# Shaping an antibody interface against a DUF4160 protein

The site on this DUF4160 domain-containing protein from Alphaproteobacteria posed a mixed chemical problem. A helix presented hydrophobic side chains among charged ones, so an antibody had to cover nonpolar surface while finding partners for any charges it removed from water. All structures and binding outcomes described here were computed, and none came from an experiment.

Target sequence: MATVFHSQRRYRVVVYSNDHPPSHVHVLGKGCEARYRLNCPDGPVSLWDYEGDWAFRHIVELGEEIAARLEACCAAWSRIHG

Starting antibody Fv: VH: EVQLVQSGPELKKPGASVKVSCKASGYPLPIYLINWVRQAPGQGLEWMGWIFHNGNKRTYADDFKGRFVFSLDTSVSTAYLQISSLKAEDTAVYYCERPGSRDNWGQGTLVTVSS VL: DIQVTQSPSSLSASVGDRVTITCITSTDISDRINWYQQKPGKVPKLLISGSSTLQPGVPSRFSGSGSGTDFTLTISSLQPEDVATYYCLQEGSTYMTFGQGTKVEIK

Modelled complex:
Amino acid sequence: MATVFHSQRRYRVVVYSNDHPPSHVHVLGKGCEARYRLNCPDGPVSLWDYEGDWAFRHIVELGEEIAARLEACCAAWSRIHG
Amino acid sequence: EVQLVQSGPELKKPGASVKVSCKASGYPLPIYLINWVRQAPGQGLEWMGWIFHNGNKRTYADDFKGRFVFSLDTSVSTAYLQISSLKAEDTAVYYCERPGSRDNWGQGTLVTVSS
Amino acid sequence: DIQVTQSPSSLSASVGDRVTITCITSTDISDRINWYQQKPGKVPKLLISGSSTLQPGVPSRFSGSGSGTDFTLTISSLQPEDVATYYCLQEGSTYMTFGQGTKVEIK
């Protein structure tokens, strides 16, 4: 597991070493988990699925933060799975 | 910049149906989540429910289970609210809203139901 | 569902007055409350998210506080442009609920 970044609301955005394509990141925090497809290299970032009692504002904000750091997320995926 | 543009006002008779559209534009990411909010004339805001951009998950507030159906067409970045068997009490402005780091509201769609 | 009680339903105050609006929820929602302003004829605008986080471009006279079940929006010095209806929104679960609204007027 490699942490790509921490979100403004203190979620962790990570890539797992044992994940499979398509390229994606996991978001962990507050008893919740979500997965976002990266669609590397150019996006678009999209929500794949989620678990837990999410504040929906956080799900949307996280998508925006991941998209803003798409190059870093895709680089992390490529380093691990590439 | 993301904009939510809703379809124009509707005048309907009781018993008819209406479909309100809400198109996201200016932002390359797909719509993740759309809330629908109703405001009857002179009244407060009512949360109706939400739908994800992929259409697989929807939630309706209790008062909106039944005649109200949310849908998405991600190929055109458009969310829809369909109201069947319209009643006079459905007269309201219907907003779509995408929560996020910047809150984004559609301009509202007035639906008027009268004989 | 989580119930929200917003008070007062309306108030009238002078320019420069401190205004306080409250929302009480039926269950503990941590800090998962938002505050919206709706000026006459306009769409709602988010002022505060997560109980106390002021949105960009919102004047610093607006503040929010509270955690658990009791939440407050404060306008430290009311201005003429603050005439609006204010709503809280709880997002403590996948169901959301607006408060009933507080209409703020200038005397």

Numbering runs sequentially along each chain. Residues marked heavy or light belong to the antibody, and all others to the target. Initially, heavy Leu33, heavy Trp50, heavy Phe52, light Thr94 and light Met96 gathered around Phe56. Heavy Asp103 and light Glu91 formed salt bridges with Arg57, as heavy Arg98 did with Glu64. Each mutant was made from, and compared with, the best design so far, called the working design.

## 1. Heavy L29S + N54Q + P99I + light T53R

These changes were predicted to boost binding and were carried forward. Heavy Asn54 had made no stable contact, whereas the longer glutamine lay against Ser46 and Leu47 and hydrogen-bonded to the Leu47 backbone. Heavy Ile99 rested on Arg57, as the proline had, and heavy Ser29 grazed Glu64. Light Arg53 brought a like charge near Arg9. The new hold on the strand plausibly helped, although no change was tested alone.

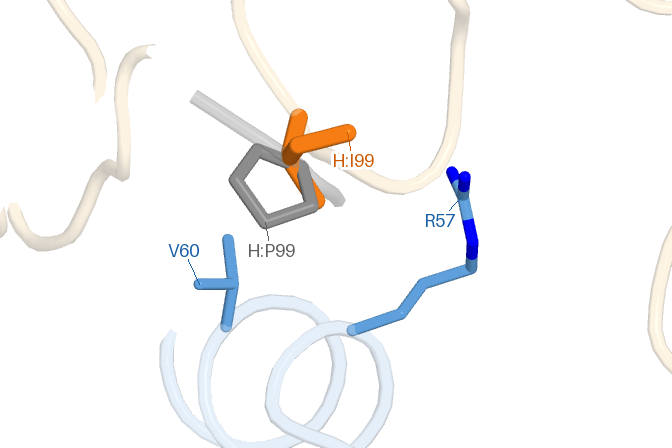
Heavy P99I beside Arg57 and Val60, with the old side chain gray, the new one orange and target residues blue. The close-ups each come from a single predicted structure, whose polar contacts are dashed; the discussion ignores those that don't recur across predictions.

## 2. Heavy S29M + Y32N + L33F + K57Y

This mutant was predicted to diminish binding greatly and was discarded. Heavy Met29 reached Gly63 and Glu64, and heavy Phe33 added Val60 to the existing Phe56 contact. However, heavy Asn32 and heavy Tyr57 gave up faint contacts, and heavy Ile31 came away from Tyr36, Val45 and Ser46. That loss may have outweighed the new packing.

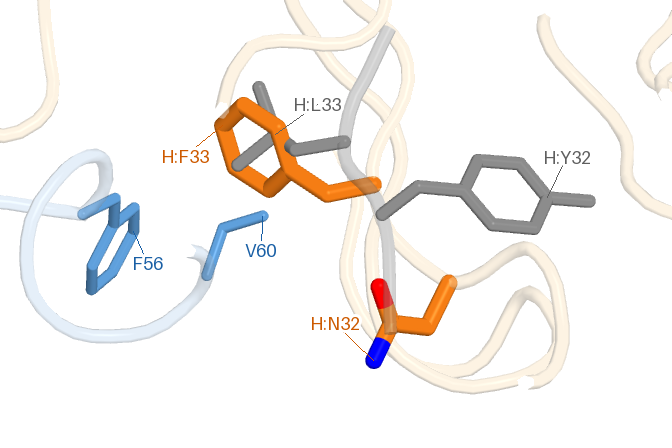
Heavy L33F + Y32N near target Phe56 and Val60.

## 3. Heavy P30L + G100V

The pair was predicted to be very harmful and was not kept. Heavy Leu30 settled on Pro44, while heavy Val100 only brushed Val60 and Glu64, where glycine had also skimmed Arg57 and Glu61. The contacts hardly explained so large an effect. Replacing proline and glycine may have disturbed the preferred shapes of the loops.

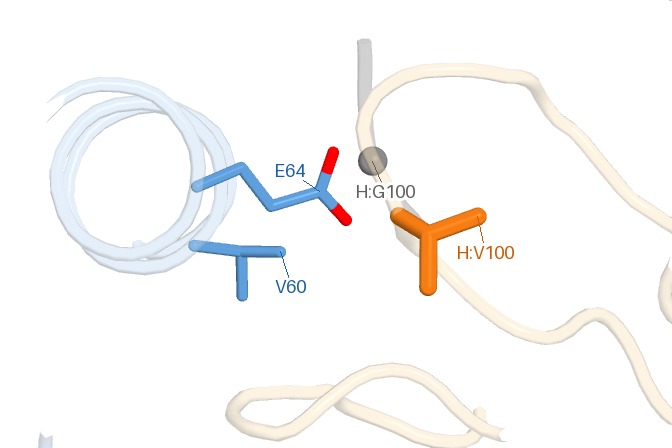
Heavy G100V with target Val60 and Glu64.

## 4. Heavy I99L + light R32Y

Predicted binding was essentially unchanged, and the working design stood. Heavy Leu99 met Arg57, as isoleucine had. Light Tyr32 lost the arginine's hydrogen bond to the Asp53 backbone, but kept Ala55 and added packing against Lys30 and His58, possibly an even exchange.

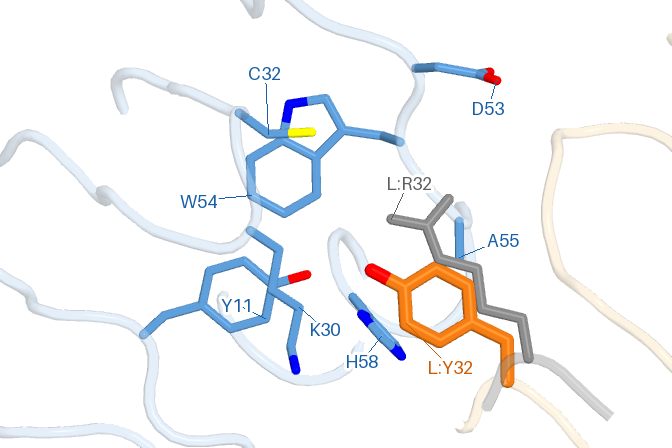
Light R32Y among target residues including Lys30, Asp53, Ala55 and His58.

## 5. Heavy S101L + light G92Y

Together these changes were predicted to be helpful, and both entered the working design. Heavy Leu101 gave up the serine's side-chain hydrogen bond to Glu64, kept the backbone one, and lay across Glu61, Glu64 and Glu65. Glutamate carries methylene groups beneath its charge, so an acidic patch can offer nonpolar surface to a leucine. Light Tyr92 leaned on Asp53, which glycine had scarcely reached, and heavy Leu33 regained Val60. Either change could have supplied the benefit.

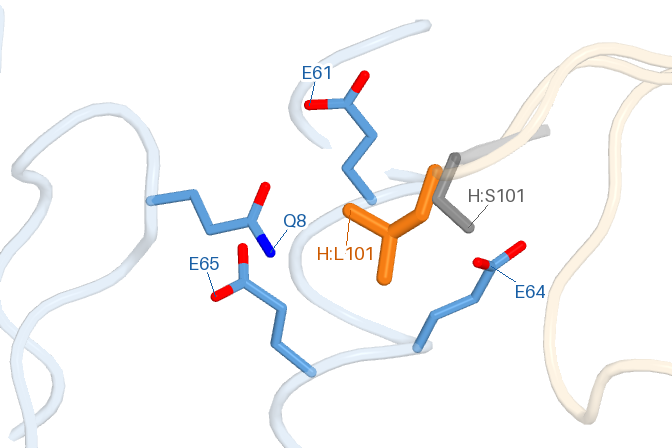
Heavy S101L with target Gln8, Glu61, Glu64 and Glu65.

## 6. Heavy Q54H + light T94S

This mutant was predicted to be harmless but no better, and was set aside. Heavy His54 touched Leu47 and Tyr50 and hydrogen-bonded to the backbone of Trp48 instead of Leu47, suggesting that either polar side chain could engage this stretch. Light Ser94 lost the threonine's contact with Phe56 without evident net cost.

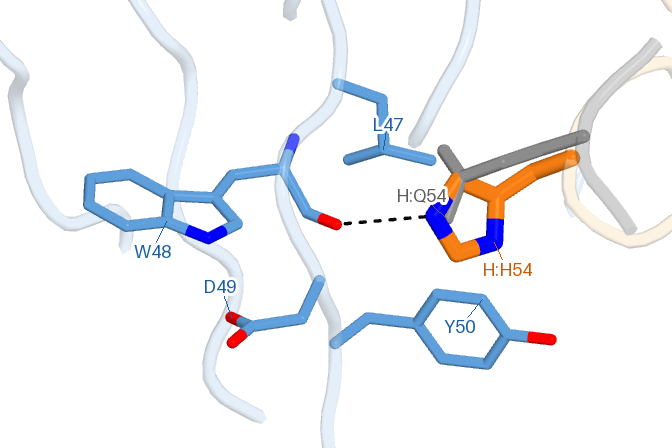
Heavy Q54H beside target Leu47 to Tyr50, with the old antibody laid onto the new pose.

## 7. Heavy L101F + light D31L + E91L + S93N

Binding was predicted to diminish sharply, so the changes were dropped. Light Leu91 made a backbone hydrogen bond to Arg57 but could not replace the glutamate's salt bridge. Heavy Phe101 gained Gln8 and stopped packing against Glu64, while light Leu31 and light Asn93 had no lasting contacts. Removing a countercharge from Arg57 was a likely cost, though the antibody also shifted on the target, complicating attribution.

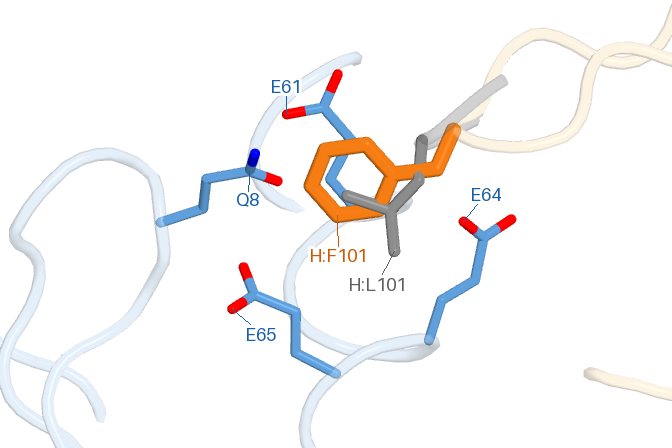
Heavy L101F with target Gln8, Glu61, Glu64 and Glu65.

## 8. Heavy I99L + L101P + light S51A + Y95P

The combination was predicted to be strongly harmful and was rejected. Heavy Pro101 lost Glu65 and the backbone hydrogen bond to Glu64, consistent with proline's lack of an amide hydrogen. Heavy Gln54 also lost its bond to Leu47. Heavy I99L had been tolerated in mutant 4 and seemed a less likely cause. Neither light position contacted the target consistently, although light Pro95 might have reshaped its loop.

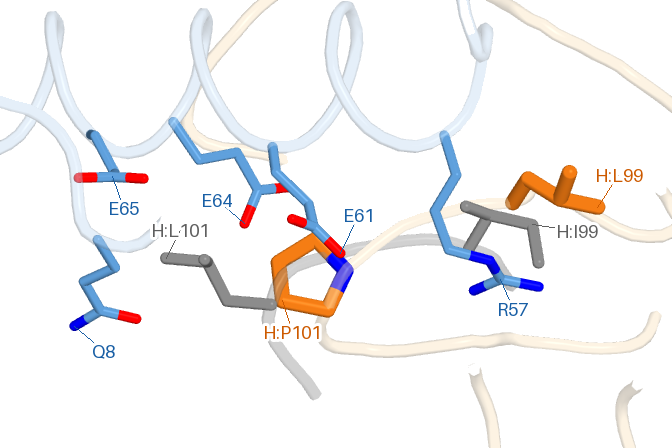
Heavy L101P + I99L near target Arg57, Glu61, Glu64 and Glu65.

## 9. Heavy L33Y + light Y92R

These changes were predicted to diminish binding and were not retained. Heavy Tyr33 added Arg57 to the leucine's contacts with Phe56 and Val60. Light Arg92, despite its complementary charge, only grazed Asp53, and light Thr94 left Phe56. Lost packing by light Tyr92 may have mattered, as may the bulk of a ring at heavy position 33.

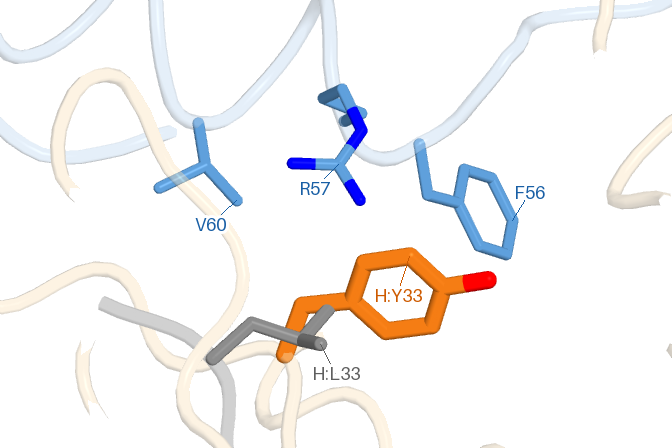
Heavy L33Y with target Phe56, Arg57 and Val60.

## 10. Heavy Y32W + G100R + light R32N + E91V

This set was predicted to be severely harmful and was abandoned. The complex could not be modelled reliably, so the new contacts were unknown. The changes removed side chains that had bonded to Asp53 and Arg57, and put arginine where glycine had lain close to the helix. Any of these might have contributed.

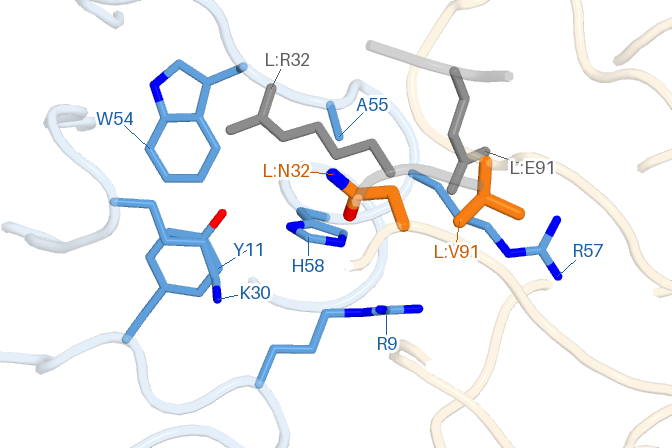
Light R32N + E91V with target residues including Trp54, Ala55, Arg57 and His58.

## 11. Heavy I31N + light R32T + Y92F + S93F

A large loss of binding was predicted, leaving the working design in place. Heavy Ile31 had nestled among Tyr36, Val45, Ser46, Val60 and Gly63, whereas asparagine offered only a hydrogen bond to the Leu47 backbone. Light Thr32 and light Phe92 both disengaged from Asp53, although light Phe93 reached it. A polar group was probably a poor substitute on the largely nonpolar patch, and the light-chain losses may have added to the cost.

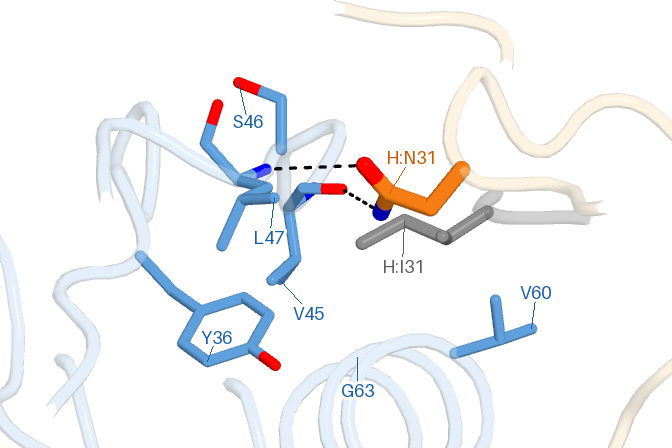
Heavy I31N among target Tyr36, Val45, Ser46, Leu47, Val60 and Gly63.

## 12. Heavy I31P + light E91D

The pair was predicted to diminish binding markedly and was discarded. Heavy Pro31 exchanged the isoleucine's contacts for Leu47 and Ile59. Light Asp91 preserved the salt bridge with Arg57, but the antibody moved, heavy Gln54 lost its hydrogen bond, and light Arg32 approached the like charge of Arg9. Either the proline or the shorter acid could have prompted this rearrangement.

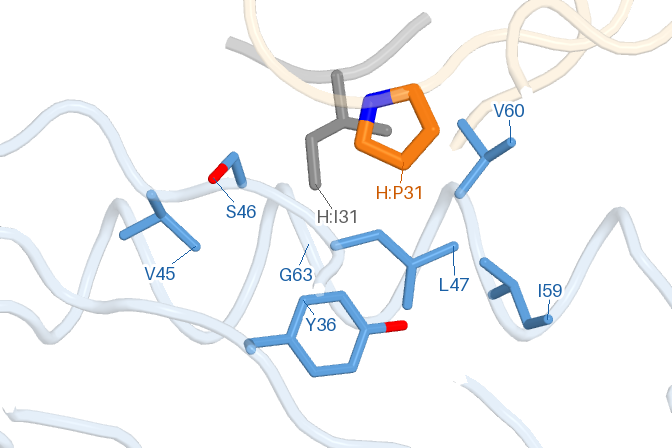
Heavy I31P with target residues including Tyr36, Val45, Leu47 and Ile59.

## 13. Heavy I99L + D103S

These changes were predicted to be harmless, but brought no gain and were not adopted. Heavy Leu99 touched Arg57 more loosely than isoleucine had, and heavy Ser103 made no persistent contact. Heavy Asp103 only skimmed Arg57 in the working design, which may explain why its charge seemed dispensable.

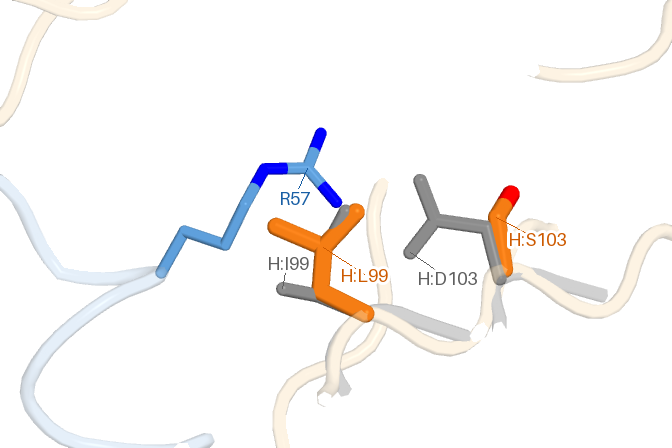
Heavy I99L + D103S beside target Arg57.

## 14. Heavy P30T + Y32D

This mutant was predicted to be harmful and was not kept. Heavy Thr30 lost the proline's contact with Ala67, while heavy Asp32 brushed Val60 as tyrosine had. Between them, heavy Ile31 withdrew from Tyr36, Val45 and Ser46. The same withdrawal had accompanied replacement of heavy Tyr32 in mutant 2, suggesting that the tyrosine helped position its neighbour.

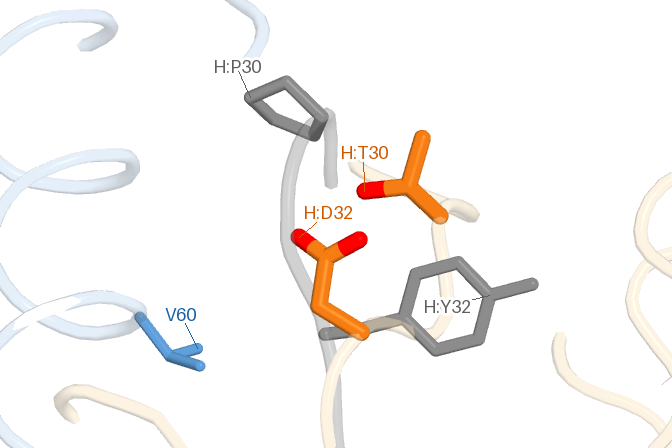
Heavy P30T + Y32D near target Val60, with the old antibody laid onto the new pose.

## 15. Heavy G55L + light M96Y

The two changes were predicted to boost binding and were adopted. Where glycine had made no stable contact, heavy Leu55 covered Leu47, Tyr50 and Phe56, a hydrophobic cluster well suited to an aliphatic side chain. Light Tyr96 just reached Phe56. Elsewhere, heavy Ile31 traded Val45 and Val60 for Leu47, and heavy Pro28 met Glu64. The leucine seemed the likelier contributor, though its effect was not isolated.

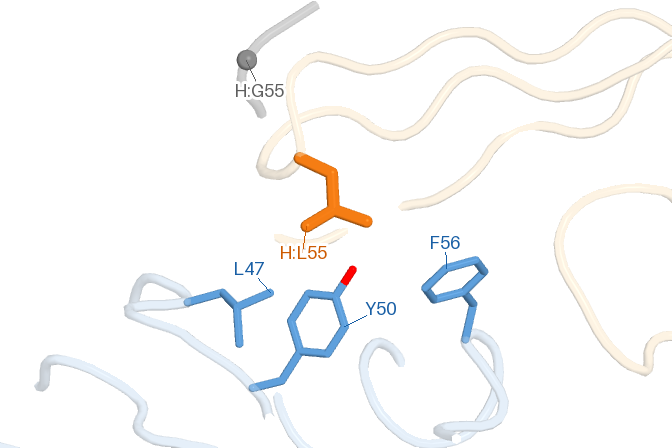
Heavy G55L with target Leu47, Tyr50 and Phe56, with the old antibody laid onto the new pose.

## The resulting design and what the predictions favored

Mutant 15 was the best design overall and was predicted to bind far better than the start. It carried heavy L29S + N54Q + G55L + P99I + S101L and light T53R + G92Y + M96Y.

Final sequence: VH: EVQLVQSGPELKKPGASVKVSCKASGYPSPIYLINWVRQAPGQGLEWMGWIFHQLNKRTYADDFKGRFVFSLDTSVSTAYLQISSLKAEDTAVYYCERIGLRDNWGQGTLVTVSS VL: DIQVTQSPSSLSASVGDRVTITCITSTDISDRINWYQQKPGKVPKLLISGSSRLQPGVPSRFSGSGSGTDFTLTISSLQPEDVATYYCLQEYSTYYTFGQGTKVEIK

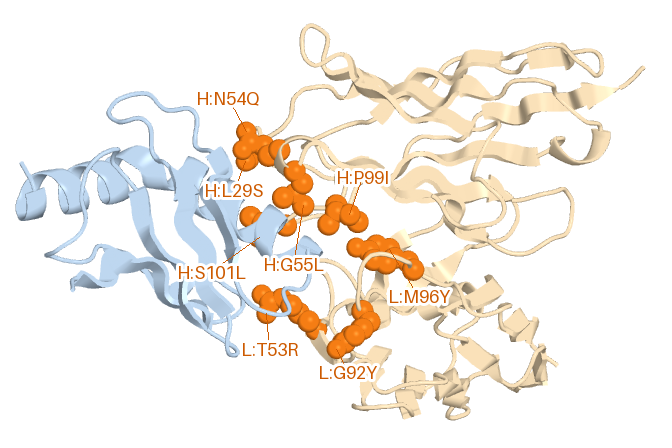
The final complex, with the target pale blue, the antibody pale orange and side chains differing from the start as orange spheres.

The predictions favored hydrophobic cover for Phe56 and the nearby strands: aromatic rings at heavy positions 50 and 52, leucine at heavy 55 and isoleucine at heavy 31. Beside these, glutamine or histidine at heavy 54 could hydrogen-bond to the target backbone. The charged surface was best met by light Glu91 opposite Arg57, heavy Arg98 opposite Glu64, and heavy Leu101 lying across the glutamates with its backbone bond intact. Light Arg32 and light Tyr92 held Asp53, although tyrosine was also tolerated at light 32.

Because changes came in groups, the cautions remained inferences. The predictions disfavored mutants that replaced heavy Pro30, heavy Ile31 or heavy Tyr32, enlarged heavy Gly100, placed a ring at heavy 33, put proline or phenylalanine at heavy 101, or neutralized or shortened light Glu91.